# Mutations in a minibinder against a four-helix bundle protein

Target sequence: MDKYEMQKRLMNLVIAVIRLTKGFPISQESKVIAYQIIKSATSTAANYRAACRAKSARDFIAKMGIVEEEADETELWLELVKAINLAREEEVGPLLKEVSEIIAITVASIKTSRKTLR

Starting minibinder, 72 residues: MKERLKELLKNNSVALGYAEVVKFVFENADESDQEVAAQMLFAYIAYVAKKTGLFTIAEAKEKTDIYVDSLR

A model of the two together, with the target as the first chain:
């Protein structure tokens, strides 16, 4: 995966998450979850861009650790969206798959970068 | 003195990342999506203001609004 392709996937994830939350029923739990998921998805995308500007393997690993944490949180909120039926399976399922792939890529990138520190 | 978001972005790579995300949303999504993204940028710049003490929350709002207006 080249870094520009990953940057674009994350930008599209942000838009997709915003669009998903617009379909939520009007309720307090919808507002809370919408804010949290948009926040974590945006943070994932922003921190990945910062990681791409890293000046060392240590800096890259630190920034990618944040990307992993925020992507994991995004996955958690999507699982909750599904569990309490805030959106339909056909809407949330593809986003869960995309976030799962993003997490796997992030973990692999961290492992690769750690090898350069030994 | 007029301090634009650009000066913060020189020294904060994550803040630059948020600005880039917002720009992408402005280029690729409708107005209601754009306003949500702008709120996320403001939230992060406000966090930077609180963490560093270098400017106020009111200044974070001003910096964000100037940047967001430039995207329109």
């Amino acid at each position: 995966m080249d870094k520009y392709e990953m940057q674009k996937r994350l930008m599209n994830l942000v838009i997709a998450v915003i669009r998903l939350t617009k379909g939520f029923p009007i309720s307090q739990e919808s507002k809370v979850i919408a804010y949290q998921i948009i926040k974590s998805a945006t943070s994932t995308a922003a921190n990945y861009r910062a990681a791409c500007r890293a000046k060392s393997a240590r800096d890259f690993i630190a920034k990618m650790g944040i990307v992993e944490e925020e992507a994991d949180e995004t996955e958690l909120w999507l699982e909750l969206v599904k569990a309490i039926n805030l959106a339909r399976e056909e809407e949330v399922g593809p986003l869960l798959k995309e976030v799962s792939e993003i997490i796997a890529i992030t973990v692999a990138s961290i492992k690769t970068s750690r090898k350069t520190l030994r | 003195m007029k301090e634009r978001l650009k000066e913060l972005l020189k020294n904060n790579s994550v803040a630059l990342g948020y600005a880039e995300v917002v720009k992408f949303v402005f280029e690729n999504a409708d107005e209601s999506d754009q306003e949500v993204a702008a709120q996320m940028l403001f939230a992060y710049i406000a966090y930077v203001a609180k963490k560093t003490g270098l400017f106020t929350i009111a200044e974070a709002k001003e910096k964000t609004d100037i940047y967001v207006d430039s995207l329109r």

The target is a four-helix bundle protein from the Bacteroidota/Chlorobiota group. Its site is helical, with nonpolar residues such as Met11, Ile15, Ile18 and Ala46 flanked by basic ones: Arg19 and Lys22 on one side, Arg49 and Arg53 on the other. The binder covers this surface with helix 2, helix 3 and the loop between them.

All structures and binding outcomes here are computational estimates, and none has been measured. Each candidate is made from and compared with the template, the best design so far, which is initially the starting sequence. All mutations are in the binder.

## Glu20Tyr

Predicted binding affinity following Glu20Tyr turns out far lower. In the template, Glu20 on binder helix 2 forms salt bridges with target Arg49 and Arg53. Tyrosine still lies against Arg49 but has no charge to pair with either arginine, which probably explains much of the decline. Binder Ser13 also loses its hydrogen bonds to target Arg53, and binder Ala29 leaves target Ile15.

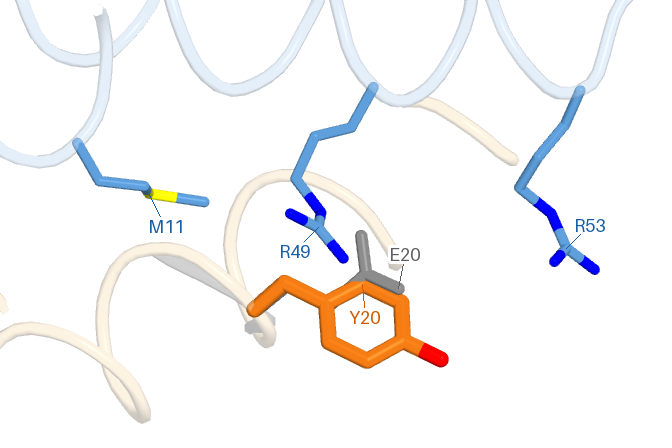
Glu20Tyr near target Met11, Arg49 and Arg53, with the old side chain in gray, the new one in orange and target residues in blue. Dashes in these pictures mark polar contacts in a single prediction; some don't hold up in repeat predictions, and the text doesn't count them.

## Gly17Met

With Gly17Met, predicted binding weakens sharply. Gly17, on binder helix 2, only grazes target Ala46, Arg49 and Arg53, and the methionine variant cannot be placed reliably on the target. The helix may pass too close to this surface to leave room for a long side chain.

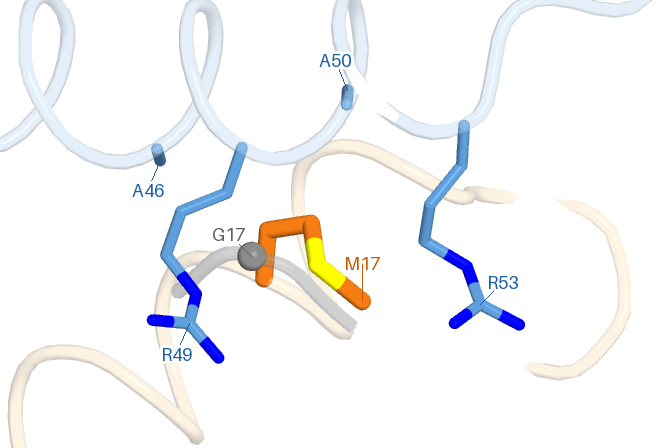
Gly17Met with target Ala46, Arg49, Ala50 and Arg53.

## Glu20Val

Glu20Val yields a binder that, compared to the template, is predicted to grip the target much less firmly. Valine keeps contact with target Arg49 but forfeits the salt bridges. The binder's Ser13 hydrogen bonds and Ala29 contact disappear again, although its Val25 now meets target Ile15. Since a small neutral residue suffers as a large one does, the missing charge is a likelier cause than size.

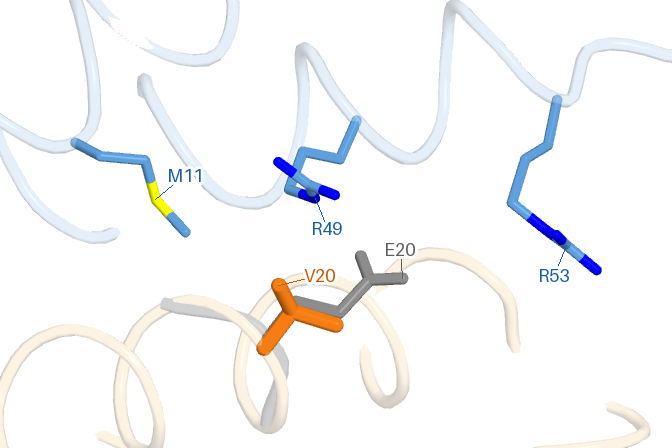
Glu20Val with target Met11, Arg49 and Arg53.

## Tyr18Ile/Glu20Tyr

Computed affinity following Tyr18Ile/Glu20Tyr is far lower, and no dependable binding mode emerges. Tyr18 on binder helix 2 covers target Thr42, Ser43 and Ala46, small residues that leave room for a broad ring. Isoleucine might cover them less well, but Glu20Tyr is already very costly alone, so the contribution of position 18 is unclear.

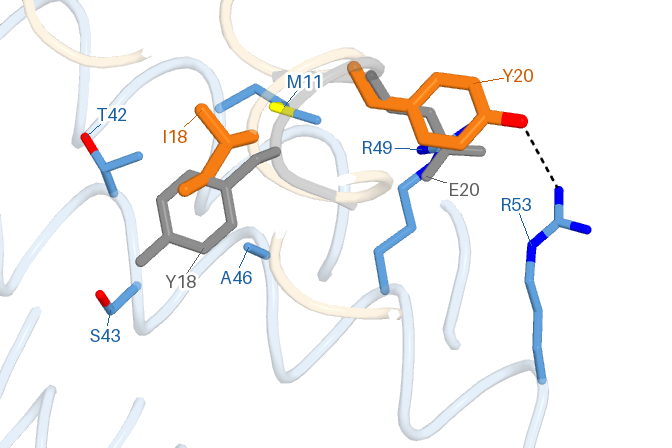
Tyr18Ile/Glu20Tyr with target Met11, Thr42, Ser43, Ala46, Arg49 and Arg53.

## Ala29Arg/Asp33Thr

With Ala29Arg/Asp33Thr, modelled binding weakens. Ala29 in the binder's loop rests on target Ile15, whereas arginine finds no stable partner, and binder Asn28 takes up contact with Ile15. On binder helix 3, Thr33 still touches target Ile18 but lacks the salt bridges that aspartate makes with Arg19 and Lys22. Both mutations make the binder more positive beside a basic patch, and either could be responsible.

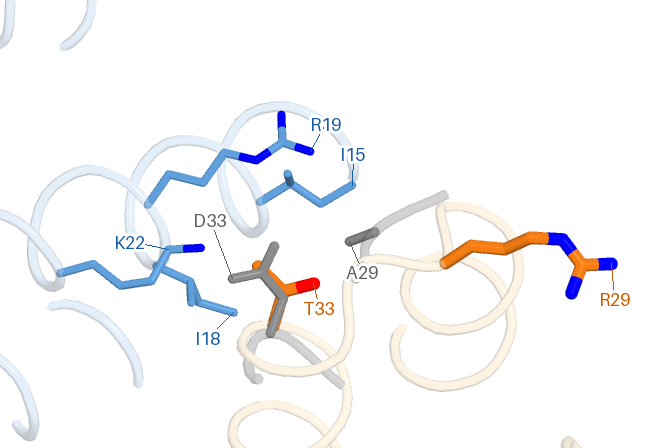
Ala29Arg/Asp33Thr with target Ile15, Ile18, Arg19 and Lys22.

## Glu20Trp

Glu20Trp gives a binder expected to hold the target far less firmly than the template does. Its position on the target is uncertain, so no new contacts can be assigned. Like tyrosine and valine, tryptophan cannot form salt bridges with target Arg49 and Arg53, and its bulk may add to the difficulty.

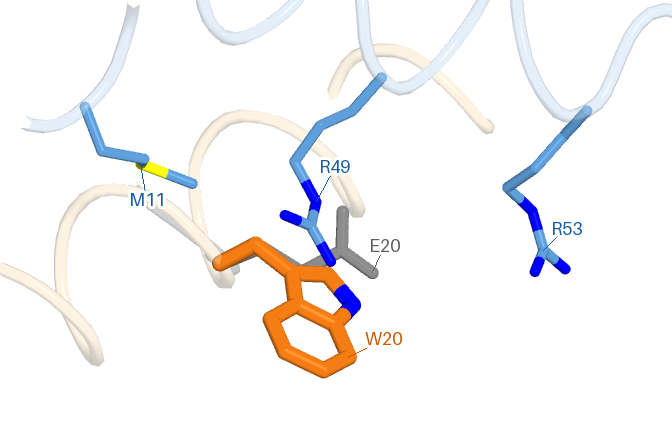
Glu20Trp with target Met11, Arg49 and Arg53.

## Val14Leu/Val21Tyr/Ser32Glu

Predicted affinity after Val14Leu/Val21Tyr/Ser32Glu is much lower, with no reliable model of the complex. In the template, binder Val14 contacts target Asn47 and Lys63, and binder Ser32 hydrogen-bonds to target Lys22. Binder Val21 nestles among target Met11, Val14, Ala45 and Ala46. A tyrosine could well overfill that nonpolar hollow, although the three mutations are not tested separately.

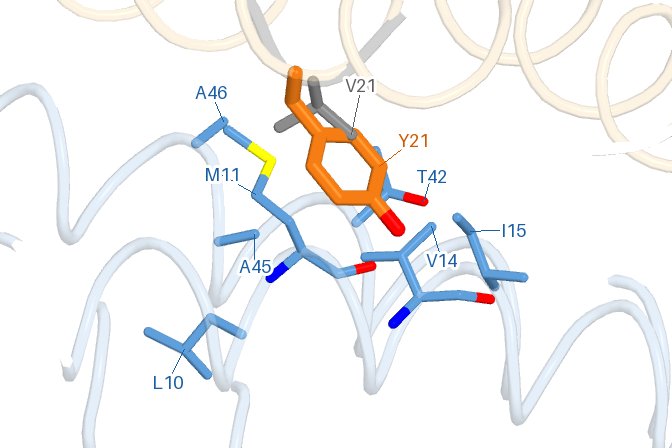
Val21Tyr, overlaid on the template's pose, with target Leu10, Met11, Val14, Ile15, Thr42, Ala45 and Ala46.

## Tyr18Thr/Glu20Arg

With Tyr18Thr/Glu20Arg, computed binding falls steeply, and the binder has no well-defined placement. Threonine removes the ring that lies over target Thr42, Ser43 and Ala46, while arginine reverses the charge facing target Arg49 and Arg53. Repulsion is a plausible cause, but the effect of each mutation remains unresolved.

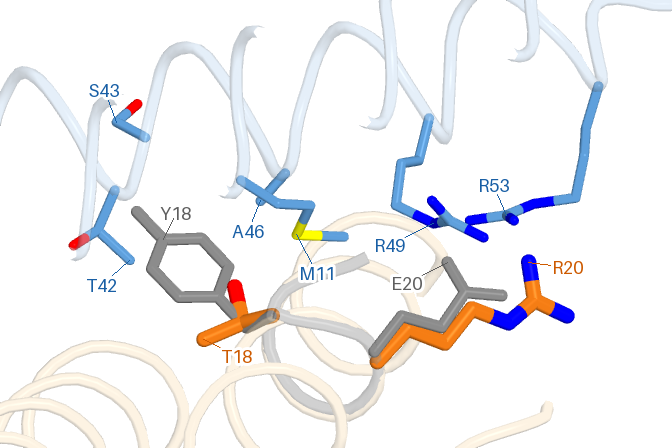
Tyr18Thr/Glu20Arg, overlaid on the template's pose, with target Met11, Thr42, Ser43, Ala46, Arg49 and Arg53.

## Val21Ile/Val36Pro

Val21Ile/Val36Pro yields a binder predicted to grip about as firmly as the template, which stays in place. Binder Ile21 retains target Val14, Ala45 and Ala46 and exchanges Met11 for Thr42, so the hollow appears to accept a slightly larger aliphatic residue. Proline often disturbs helices, yet Pro36 on binder helix 3 preserves valine's contacts with target Ile18 and Ile38. The hydrogen bonds from binder Ser13 to target Arg53 vanish without evident net cost.

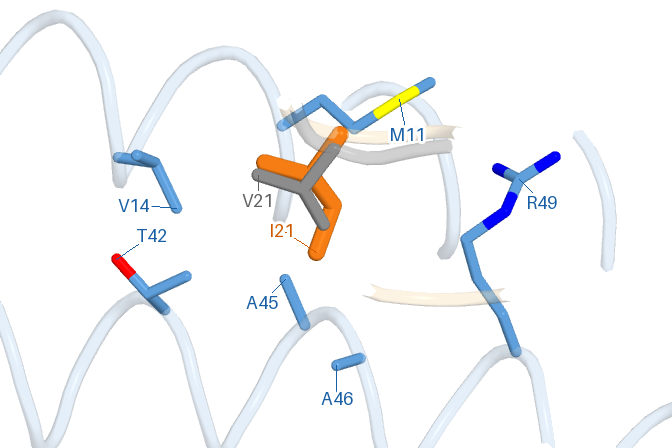
Val21Ile with target Met11, Val14, Thr42, Ala45, Ala46 and Arg49.

## Glu20Asp/Lys63Met

Modelled affinity following Glu20Asp/Lys63Met turns out higher, and this candidate becomes the template. Aspartate maintains the salt bridges to target Arg49 and Arg53 with a shorter, less flexible side chain. Binder Phe24 gains contact with target Asn12, while the binder's Ser13 hydrogen bonds are lost. Position 63, on binder helix 4, has no steady target contact before or after. The gain cannot be assigned to either mutation alone, but it is consistent with a preference for an acid at position 20.

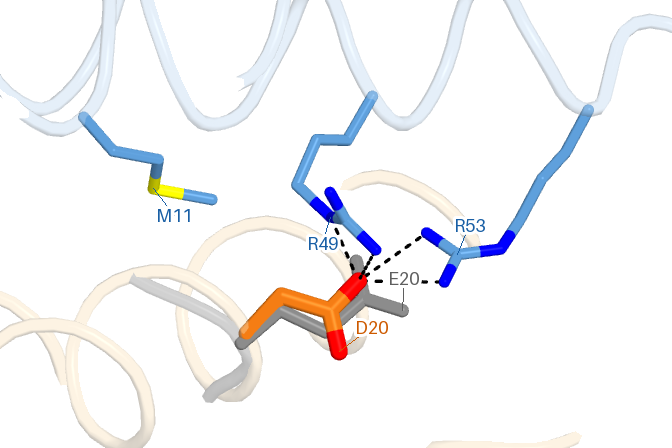
Glu20Asp with target Met11, Arg49 and Arg53.

## Val14Tyr/Leu16Met/Asp20Tyr

With Val14Tyr/Leu16Met/Asp20Tyr, predicted binding weakens greatly, and the arrangement of the complex becomes uncertain. The mutations enlarge the binder residue beside target Asn47 and Lys63, replace the leucine lying against target Arg53, and remove the acid at position 20. That last change could suffice, judging by the earlier tyrosine there, so little can be concluded about the other two.

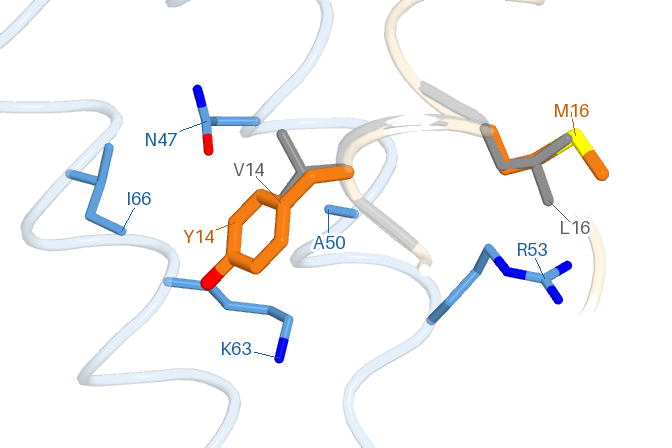
Val14Tyr and Leu16Met with target Asn47, Ala50, Arg53, Lys63 and Ile66.

## Val14Ala/Ala29Gly

Val14Ala/Ala29Gly produces a binder expected to grip less firmly than the template. Where valine sits against target Asn47 and Lys63, binder Ala14 only brushes Ala46, Asn47 and Ala50. Binder Gly29 gives up alanine's close contact with target Ile15 and merely skims Ile15 and Arg19. Binder Phe24 also loses target Asn12. Reduced packing at one or both mutated positions is the likely cause.

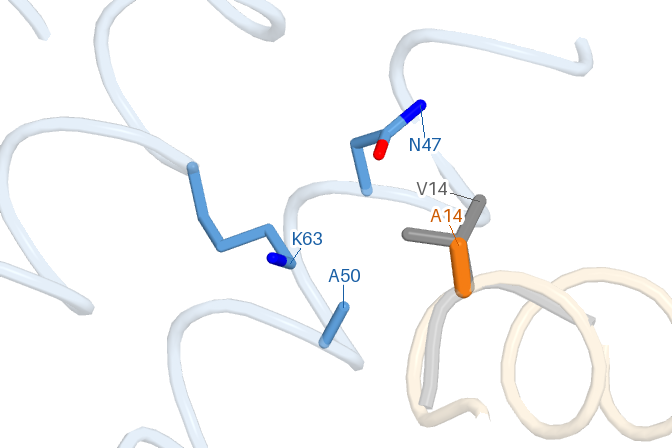
Val14Ala with target Asn47, Ala50 and Lys63.

## Asp33Glu

Predicted affinity following Asp33Glu is higher, and the mutation enters the template. Glutamate keeps the contact with target Ile18 and the salt bridges to Arg19 and Lys22, and now also lies along those basic side chains. Its extra methylene group apparently adds packing while preserving the charge pairing, and glutamate generally suits a helix better than aspartate does.

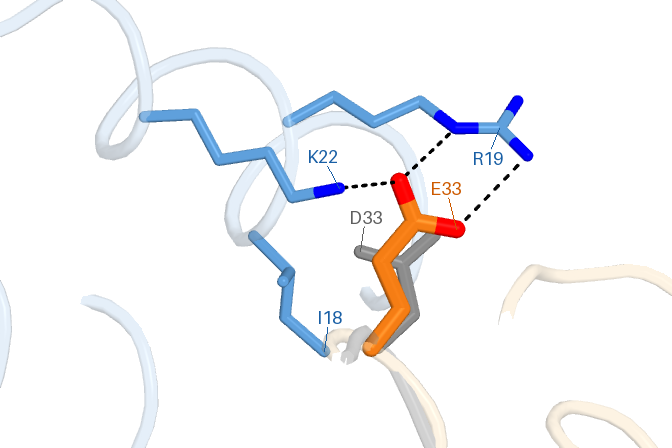
Asp33Glu with target Ile18, Arg19 and Lys22.

## Arg4Lys

With Arg4Lys, computed binding holds roughly steady, and the template keeps its arginine. Neither side chain at this position on binder helix 1 makes a persistent target contact. A charge-preserving exchange outside the interface would be expected to matter little.

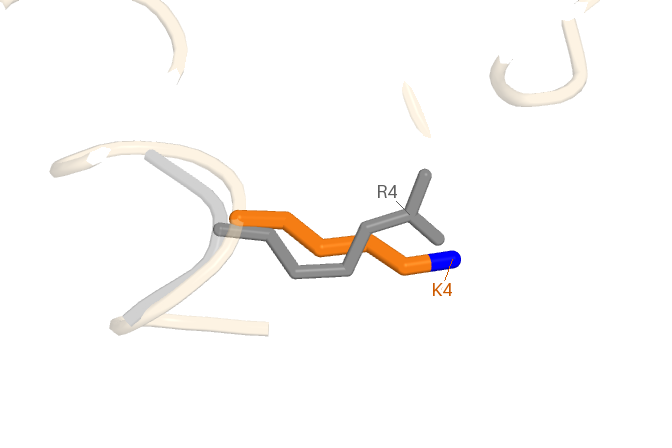
Arg4Lys, with no target residue close enough to be drawn.

## Leu16Phe

Leu16Phe yields a binder that, compared to the template, is predicted to grip far less firmly. Leu16 on binder helix 2 rests against target Arg53, and phenylalanine reaches Arg49 as well. However, binder Asp20 loses its salt bridge to Arg53 while gaining contact with target Met11. The ring seems to disturb the neighboring charge pairing, at a cost that the added contacts do not repay.

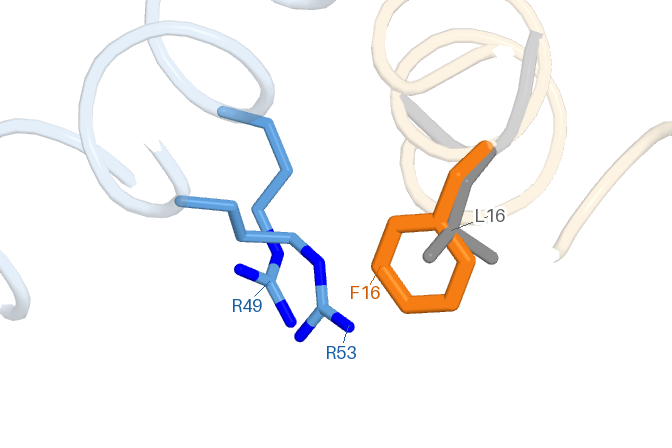
Leu16Phe with target Arg49 and Arg53.

## Phe24Tyr/Ala43Glu/Ile57Val

Computed affinity following Phe24Tyr/Ala43Glu/Ile57Val turns out higher, and all three mutations join the template. Tyr24 on binder helix 2 keeps the ring's contacts with target Met11, Asn12 and Ile15 and adds a hydrogen bond to Asn12. On binder helix 3, Ala43 has no steady partner, but Glu43 leans against target Tyr35 and hydrogen-bonds to it. Position 57 on binder helix 4 stays out of the interface. The new polar contacts offer a reasonable explanation, though no mutation is isolated.

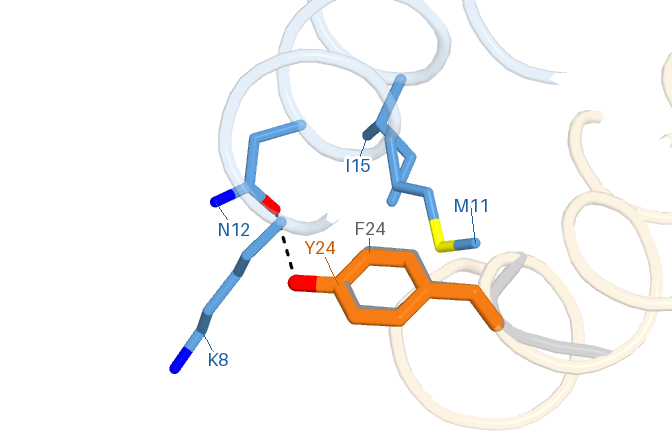
Phe24Tyr with target Lys8, Met11, Asn12 and Ile15.

## The resulting design

The best design overall carries Glu20Asp/Phe24Tyr/Asp33Glu/Ala43Glu/Ile57Val/Lys63Met. It is predicted to bind far better than the starting design, and its interface is modelled with confidence.

Final sequence: MKERLKELLKNNSVALGYADVVKYVFENADESEQEVAAQMLFEYIAYVAKKTGLFTVAEAKEMTDIYVDSLR

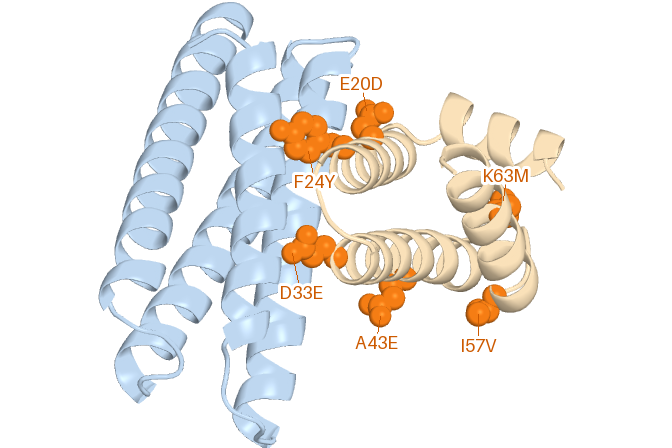
The final complex, with the target in pale blue, the binder in pale orange and side chains that differ from the start as orange spheres.

## What the target asks of a binder

The predictions favor an acid facing each basic patch. Binder position 20 pairs with target Arg49 and Arg53, and every candidate lacking aspartate or glutamate there has much weaker predicted binding. At binder position 33, glutamate is preferred to aspartate against target Arg19 and Lys22.

Between and around these patches, the models favor closely fitted nonpolar side chains on the binder: valine at 14, leucine at 16, valine or isoleucine at 21, and alanine at 29. Binder Tyr18, Val36 and Met40 also cover the target, though their individual worth is untested. Tyr24 and Glu43, favored as part of a group, supply hydrogen bonds to target Asn12 and Tyr35, whereas the hydrogen bonds of binder Ser13 appear dispensable.

The clearest changes to avoid in the binder are removing the acid at 20, replacing Gly17 with a long side chain and placing phenylalanine at 16. On the weaker evidence of combined mutations, the predictions also discourage tyrosine at 21, trimming positions 14 and 29, and making the binder more positive near target Arg19 and Lys22.